Side-chain swaps in a nanobody against ribosome-binding factor A

The target is bacterial ribosome-binding factor A: MSYRLEKFTSTLQQTLAEILTRDSLNPDFKLVSIMRVQLGRDLKKATVAISCPPGKEDHVLQQLNRSQGFIKRQLDRKMILRHMPELEFVKDSALELEQQISRLQKEGDNESTRS

The starting nanobody, numbered sequentially: QVQLQESGGGLVQAGGSLRLSCAASGTIFSIHWSGWYRQAPGKEREFVATISNQGDTIYADSVKGRFTISRDNAKNTVYLQMNSLKPEDTAVYYCAVNVRLSPYPSDYRDYWGQGTQVTVSS

Structure prediction before any mutation:
Amino acid sequence: MSYRLEKFTSTLQQTLAEILTRDSLNPDFKLVSIMRVQLGRDLKKATVAISCPPGKEDHVLQQLNRSQGFIKRQLDRKMILRHMPELEFVKDSALELEQQISRLQKEGDNESTRS
Amino acid sequence: QVQLQESGGGLVQAGGSLRLSCAASGTIFSIHWSGWYRQAPGKEREFVATISNQGDTIYADSVKGRFTISRDNAKNTVYLQMNSLKPEDTAVYYCAVNVRLSPYPSDYRDYWGQGTQVTVSS
């Protein structure tokens, strides 16, 4: 809940969106919305939740993971970073699904599941 | 909030053409992308085409070269021109729009139309 952390996270989110929509030649990236960025406490890892047209999620995530070098180079040009965080791209629905599964498990009385 | 109105579906003979339209109305800050999906009876909804707010287009392999997506930003309307129609194109076609609702960076939401039937007879 640090204001400094929130501002850095917001800047990272905006910068990633700019990289994907303006700097990439991959048309799939132009359809990506950056929904949320979660930084680890040590700022070494950033989880980036994305949304894209339904049915394209796995393809887009694969392409994003293959393009990490390009994305990191563009981040380095656009932001002052002491350390480049490791980027993990995930579906936004994966986070919301965890909440939905937890809700269903409360009705079933058991919480032993993979989430 | 946001409403999508599809039109242009119908019955057409194989080899024929149809043009679908989808007009978005309501509280819209901007449109991030627009697209078309289709669902045949007993099958899952499948991607057909999208167009970004910068005009970049993506097509499913099964329709590439036959279908053309376009938009009119002034009318918040997306079109799907369907040429050389085949019986396997028979489906309910759904408009999908990813709308930015405010200037805040993460305020996007998907909206779907009610669908329009396209039937291609042999």
């Amino acid at each position: 809940m640090s204001y400094r952390l929130e501002k850095f996270t917001s800047t990272l989110q905006q910068t990633l969106a700019e990289i994907l929509t303006r700097d990439s030649l991959n048309p799939d990236f132009k359809l990506v919305s950056i929904m949320r960025v979660q930084l680890g406490r040590d700022l070494k890892k950033a989880t980036v939740a994305i949304s894209c047209p339904p049915g394209k999620e796995d393809h887009v995530l694969q392409q994003l993971n293959r393009s990490q070098g390009f994305i990191k180079r563009q981040l380095d040009r656009k932001m002052i970073l002491r350390h480049m965080p490791e980027l993990e791209f995930v579906k936004d629905s994966a986070l919301e699904l965890e909440q939905q599964i937890s809700r269903l498990q409360k009705e079933g009385d058991n919480e032993s599941t993979r989430s | 909030q946001v409403q999508l109105q599809e039109s242009g579906g119908g019955l057409v003979q194989a080899g024929g053409s149809l043009r679908l339209s989808c007009a978005a109305s309501g509280t819209i800050f901007s449109i991030h992308w627009s697209g078309w999906y289709r669902q045949a009876p007993g099958k899952e909804r499948e991607f057909v085409a999208t167009i970004s707010n910068q005009g970049d287009t993506i097509y499913a392999d099964s329709v590439k070269g036959r279908f053309t997506i376009s938009r009119d930003n002034a009318k918040n309307t997306v079109y799907l021109q369907m040429n050389s129609l085949k019986p396997e194109d028979t489906a309910v076609y759904y408009c999908a729009v990813n709308v930015r609702l405010s200037p805040y960076p993460s305020d996007y939401r998907d909206y779907w139309g009610q669908g329009t039937q396209v039937t291609v007879s042999s």

All structures and binding outcomes here are computed predictions, with no experiment behind them.

The first mutant swaps histidine 32 to glutamine in the binder's CDR1. His32 rests against the target's Leu31, Val32 and Ser33 and hydrogen-bonds to Ser33. Predicted affinity after the swap: sharply reduced. No reliable bound arrangement emerges, so the starting design remains the baseline. Glutamine can hydrogen-bond too, which suggests the flat ring matters.

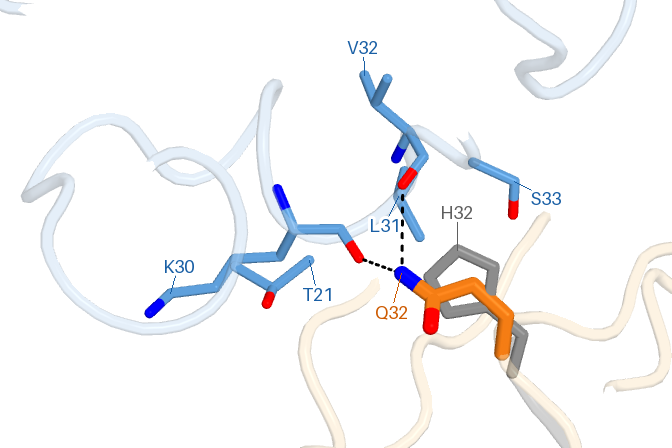
Histidine 32 to glutamine near target Leu31, Val32 and Ser33, with the old side chain gray, the new one orange and target residues blue. Here and below, any dashes link polar atoms that lie close in one sampled model; the text follows the consensus of the predictions, so the two can differ.

In CDR2, aspartate 56 to isoleucine replaces a residue lying against the target's Lys30. This swap is expected to lower affinity greatly, and it is dropped. The complex becomes uncertain, probably because a hydrocarbon cannot complement the lysine's positive charge.

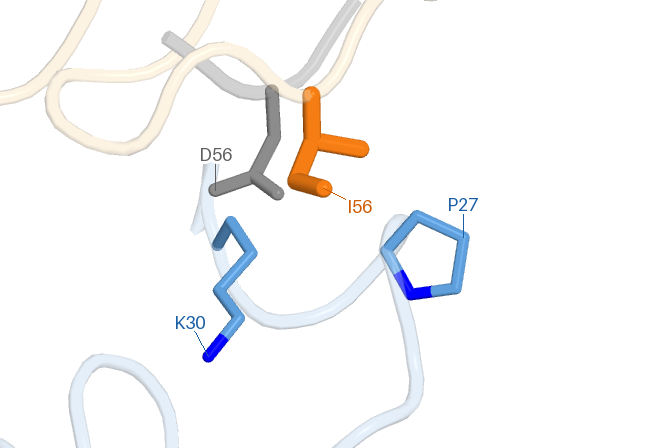
Aspartate 56 to isoleucine near target Pro27 and Lys30.

Next comes proline 103 to serine, at a CDR3 position with no consistent target contact. Binding rises, per the model, and this mutant becomes the baseline. Serine makes no lasting contact either, and the binder's Ile58 loses its packing on target Leu31. The contacts don't explain the gain, though removing proline may let the loop settle better.

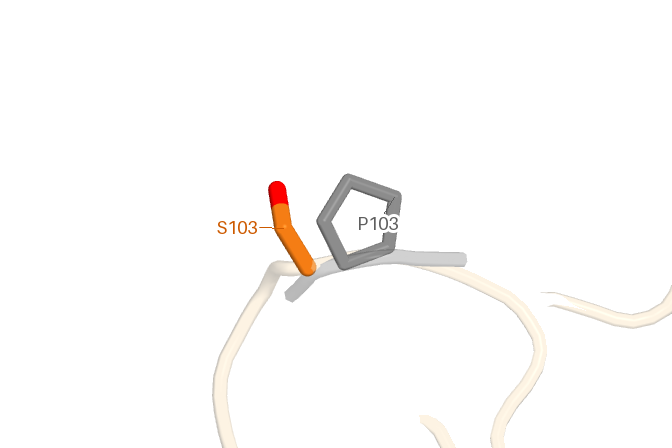
Proline 103 to serine, with no target residue close enough to draw.

Isoleucine 51 to aspartate changes a CDR2 residue that only grazes the target's Leu31. What this does, basically, is cut predicted binding severely, so Ile51 stays. The model finds no convincing placement. This side chain usually faces a nanobody's core, where a charge could disturb the loop's support.

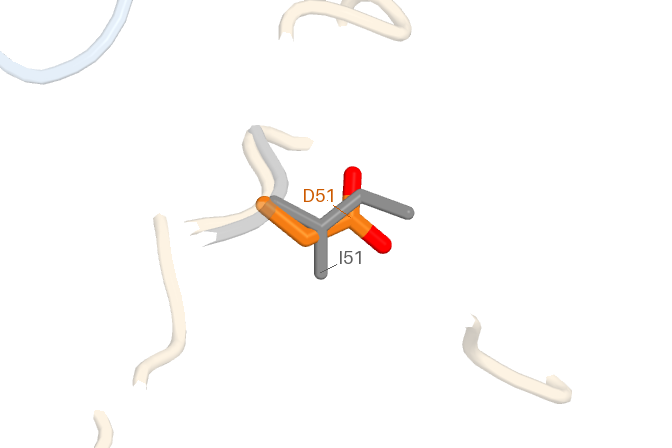
Isoleucine 51 to aspartate, overlaid on the earlier pose, with no target residue close enough to draw.

Isoleucine 58 to phenylalanine, also in CDR2, alters the contact with the target's Pro27 and Asp28. Predicted affinity afterwards: much reduced, and the baseline stands. The binding geometry is no longer dependable. Both residues are hydrophobic, so the ring's size or shape is the likely trouble.

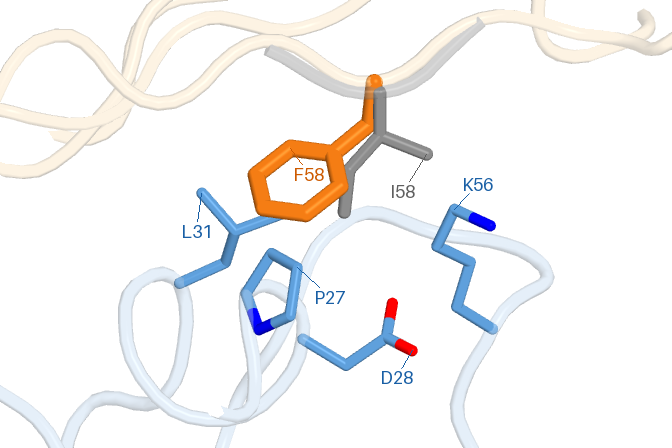
Isoleucine 58 to phenylalanine, overlaid on the earlier pose, near target Pro27, Asp28 and Leu31.

The binder's Thr50, in CDR2, sits against target Leu31 and Pro53. Swapping threonine 50 to asparagine is expected to lower affinity steeply, so threonine is kept. No trustworthy complex forms. Asparagine lacks threonine's methyl group, which plausibly suits these two nonpolar neighbours.

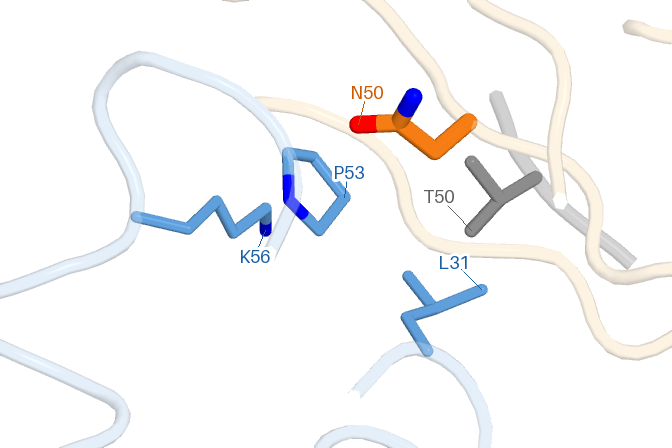
Threonine 50 to asparagine near target Leu31, Pro53 and Lys56.

Tryptophan 33 to phenylalanine changes a CDR1 residue that covers the target's Leu31, Pro53 and Pro54 and hydrogen-bonds to the Leu31 backbone. Binding drops heavily, per the model, and the swap is discarded. The mutant has no well-defined docking position. Phenylalanine is smaller and lacks the indole NH, and either loss could matter.

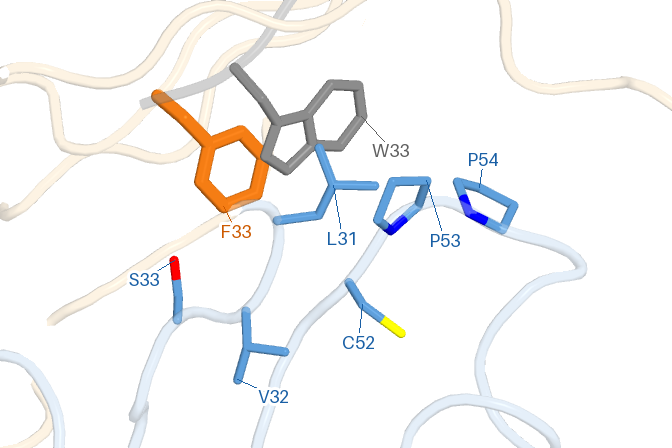
Tryptophan 33 to phenylalanine near target Leu31, Pro53 and Pro54.

Asparagine 98 to tyrosine, in CDR3, replaces a hydrogen-bond partner of the target's Ser33. The effect, basically, is a large cut in predicted binding, leaving the baseline as it is. The model cannot place the binder with confidence. Tyrosine is probably too long to reproduce the bond and may crowd the target's strand.

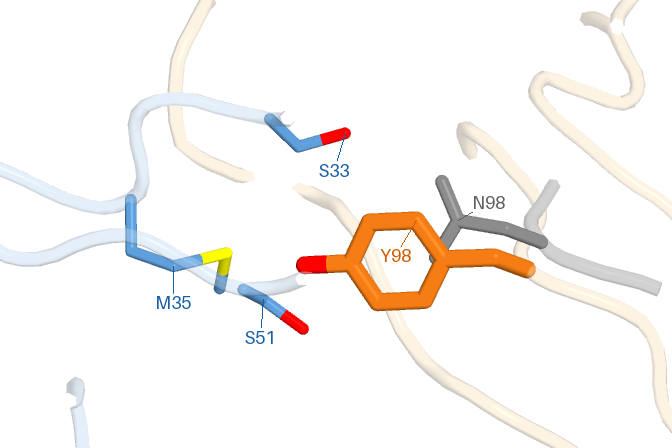
Asparagine 98 to tyrosine near target Ser33, Met35 and Ser51.

Further along CDR3, aspartate 110 to leucine changes a residue that just brushes the target's Pro54. Predicted affinity after this swap: improved, and Leu110 joins Ser103 in the baseline. Leucine packs against Pro54, whose nonpolar ring likely prefers a hydrocarbon of this reach to a carboxylate.

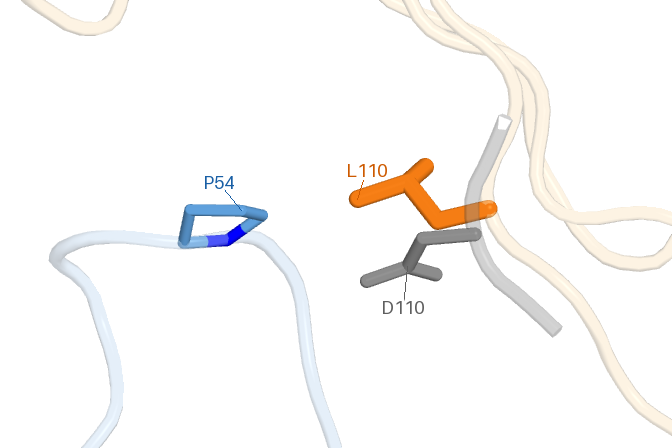
Aspartate 110 to leucine beside target Pro54.

Leucine 110 to valine shortens the side chain now resting on target Pro54. This is expected to lower affinity, so leucine stays. Valine holds no consistent contact with the target. Being hydrophobic is apparently not enough without the length to reach the proline.

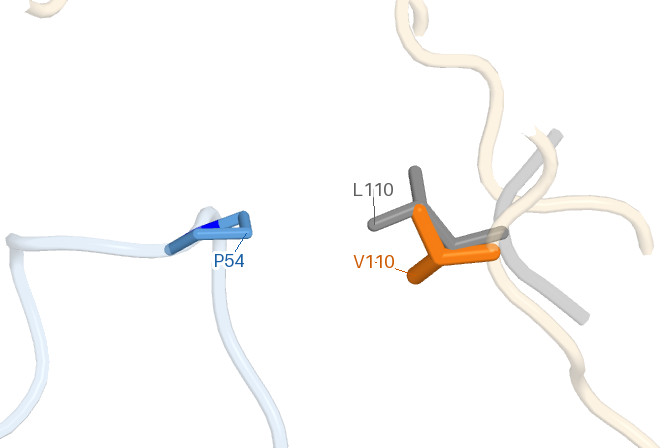
Leucine 110 to valine beside target Pro54.

Back in CDR2, serine 52 to isoleucine enlarges a residue that lightly touches the target's Lys30 and Leu31. Binding falls a long way, per the model, and Ser52 is retained. Isoleucine packs on both residues and the binder's Ile58 regains Leu31, but the nanobody shifts. Its His32, Trp33 and Gln54 lose their hydrogen bonds to the target backbone at Val32, Leu31 and Thr21, respectively. The added bulk seems to buy local packing at the expense of the wider fit.

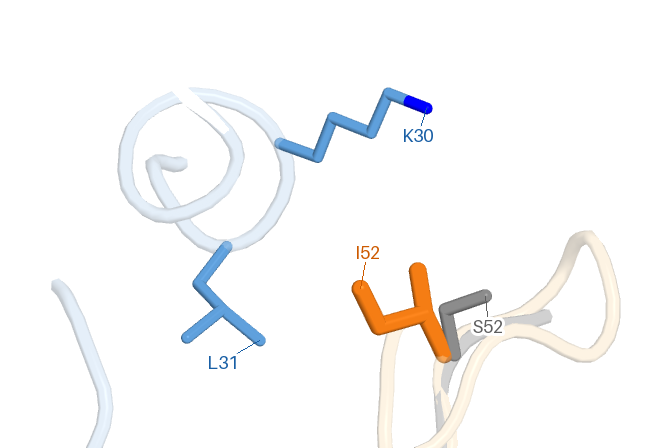
Serine 52 to isoleucine near target Lys30 and Leu31, with the old binder overlaid on the new pose.

Serine 106 to glycine removes a CDR3 side chain. Ser106 hydrogen-bonds to the target's Gln13 and to the backbone of Met35, and also packs against Met35. What the swap does, basically, is boost predicted binding, and it enters the baseline. Glycine only skims target Gln13, Ile34 and Met35, but the pose moves. The binder's Pro105 now lies against Gln13 and Gln14 on a target helix, and its His32 gains packing on Ser33. Extra room or backbone freedom probably allows a seating worth more than the lost bonds.

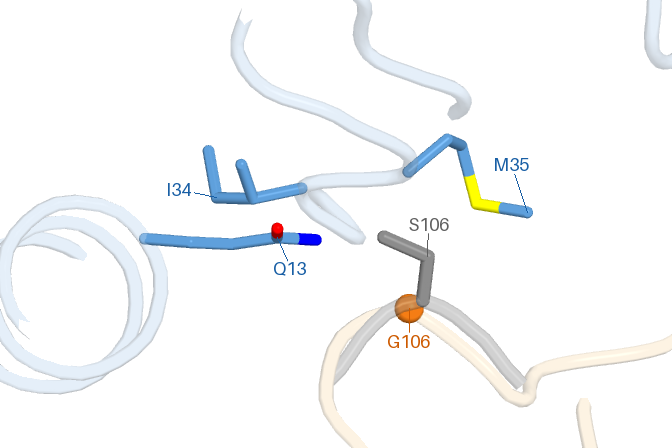
Serine 106 to glycine near target Gln13, Ile34 and Met35, with the old binder overlaid on the new pose.

Threonine 50 to serine trims a methyl group from the binder residue touching target Leu31 and Pro53. Predicted affinity: greatly reduced, so the baseline keeps Thr50. Serine loses Pro53 and hardly reaches Leu31. Together with the asparagine mutant, this suggests the methyl supplies important packing.

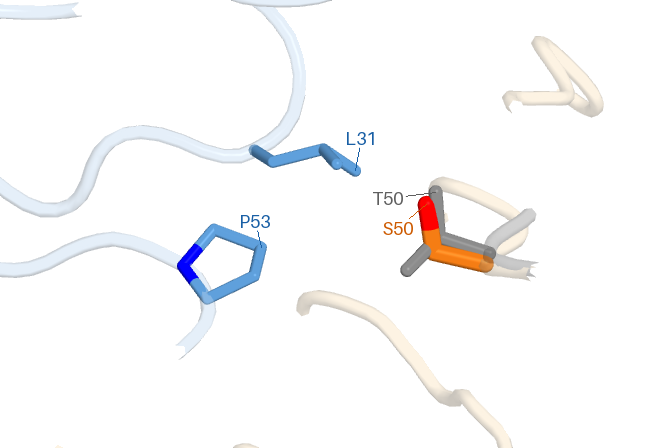
Threonine 50 to serine near target Leu31 and Pro53.

Tryptophan 33 to tyrosine revisits the binder ring that spans target Leu31, Pro53 and Pro54 and bonds to the Leu31 backbone. The swap is expected to weaken binding severely and is set aside. The binder shifts, and tyrosine keeps the packing on Leu31 and Pro53 but loses Pro54 and the hydrogen bond. As with phenylalanine, a single ring seems unable to match the indole's breadth and well-placed donor.

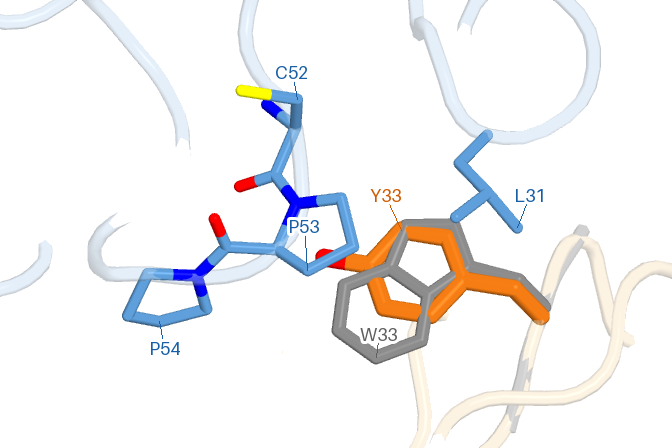
Tryptophan 33 to tyrosine near target Leu31, Pro53 and Pro54.

Glycine 106 to arginine puts a long, charged side chain where the binder only skims target Gln13, Ile34 and Met35. Binding drops steeply, per the model, and glycine stays. Arginine bonds to the Met35 backbone and packs on target Met35 and Arg36, while the binder's His32 gains packing on Leu31 and a bond to Ser33. However, its Pro105 loses target Gln14. Like serine, arginine may hinder the seating that glycine allows, and its charge may also be repelled by Arg36.

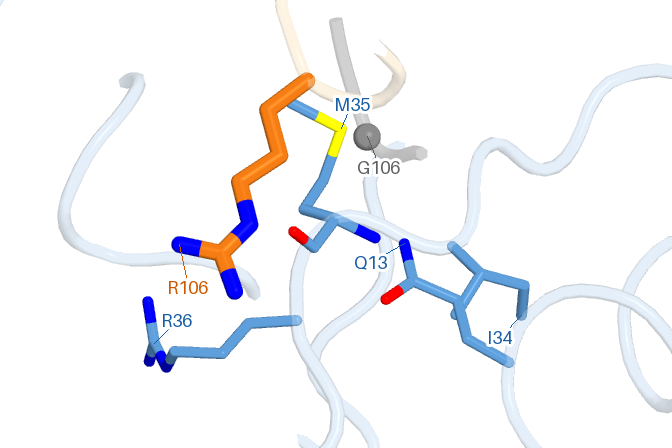
Glycine 106 to arginine near target Gln13, Met35 and Arg36.

Serine 52 to glutamate brings a negative charge to the binder position grazing target Lys30 and Leu31. Basically, this reduces predicted binding by a wide margin, and the baseline is unchanged. No credible complex appears, despite the nearby lysine. With isoleucine also faring badly, limited space is the simplest explanation.

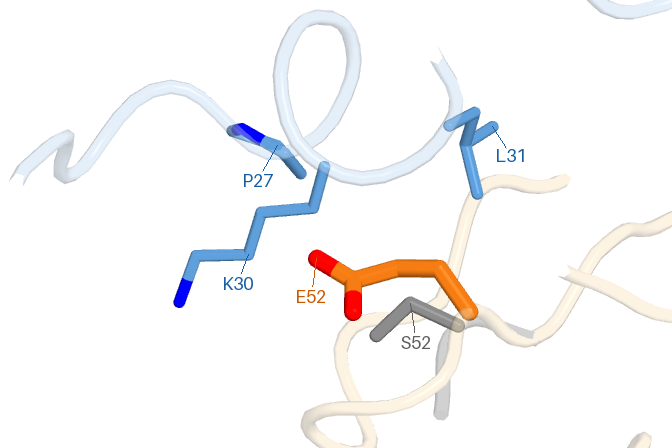
Serine 52 to glutamate, overlaid on the earlier pose, near target Pro27, Lys30 and Leu31.

Glutamine 54 to alanine removes a CDR2 side chain that hydrogen-bonds to the target's Lys30 and the backbone of Thr21. Predicted affinity after the swap: about the same, so the baseline keeps Gln54. Alanine has no regular target contact. Those bonds seem to add little, perhaps because water can substitute for them.

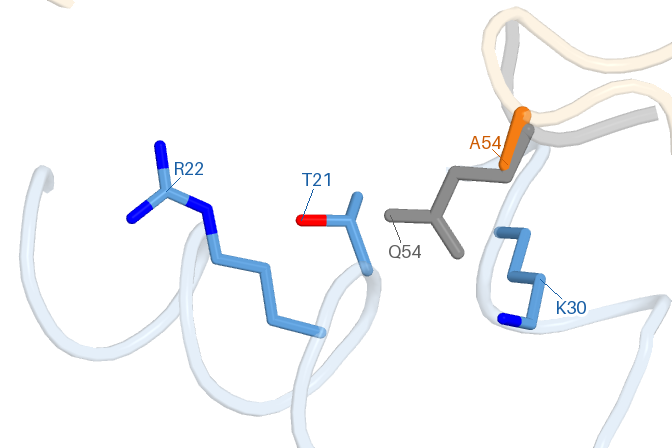
Glutamine 54 to alanine near target Thr21, Arg22 and Lys30.

The best design overall carries proline 103 to serine, aspartate 110 to leucine and serine 106 to glycine, all in CDR3. It is predicted to bind far better than the start, with a confidently modelled interface.

Its sequence is: QVQLQESGGGLVQAGGSLRLSCAASGTIFSIHWSGWYRQAPGKEREFVATISNQGDTIYADSVKGRFTISRDNAKNTVYLQMNSLKPEDTAVYYCAVNVRLSSYPGDYRLYWGQGTQVTVSS

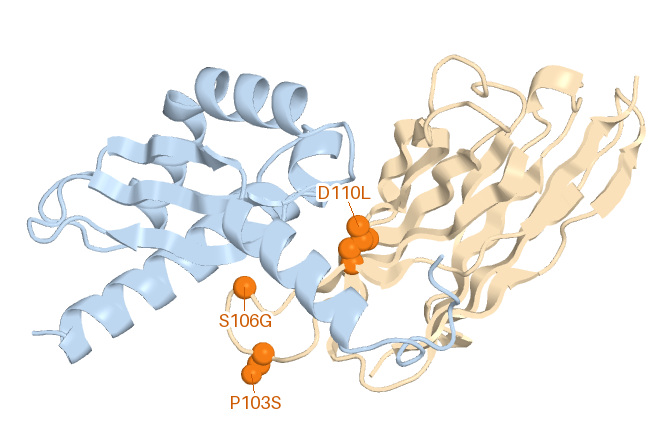
The final complex, with the target pale blue, the binder pale orange and side chains that differ from the start as orange spheres.

For this target, the predictions favor closely fitted cover over Leu31, Pro53 and Pro54. On the binder, that means the broad indole of Trp33, the methyl-bearing Thr50 and a hydrophobic side chain with leucine's reach at 110. Framework residues Tyr37 and Trp112 also meet target Pro54, Phe47 meets Lys56, and CDR3's Tyr108 meets Ser33 and Met35, though none of the four was varied.

Around the target's Val32 and Ser33, the predictions favor the binder's His32 ring and the short amide of Asn98. Target Lys30 suits an acidic partner, forming a salt bridge with Asp56 in the final model, and target Pro27 and Asp28 suit isoleucine at 58. In CDR3, serine is preferred to proline at 103, and glycine at 106 lets Pro105 meet target Gln13 and Gln14.

The binder changes to avoid, by these predictions, are bulk at 52, 58, 98 or 106, an acid at 51, a hydrophobe in place of Asp56, and smaller side chains at 33, 50 or 110. Extra contacts alone are a poor guide: Ile52 and Arg106 add them yet lower predicted binding, while Gln54 can give up its hydrogen bonds with little modelled effect.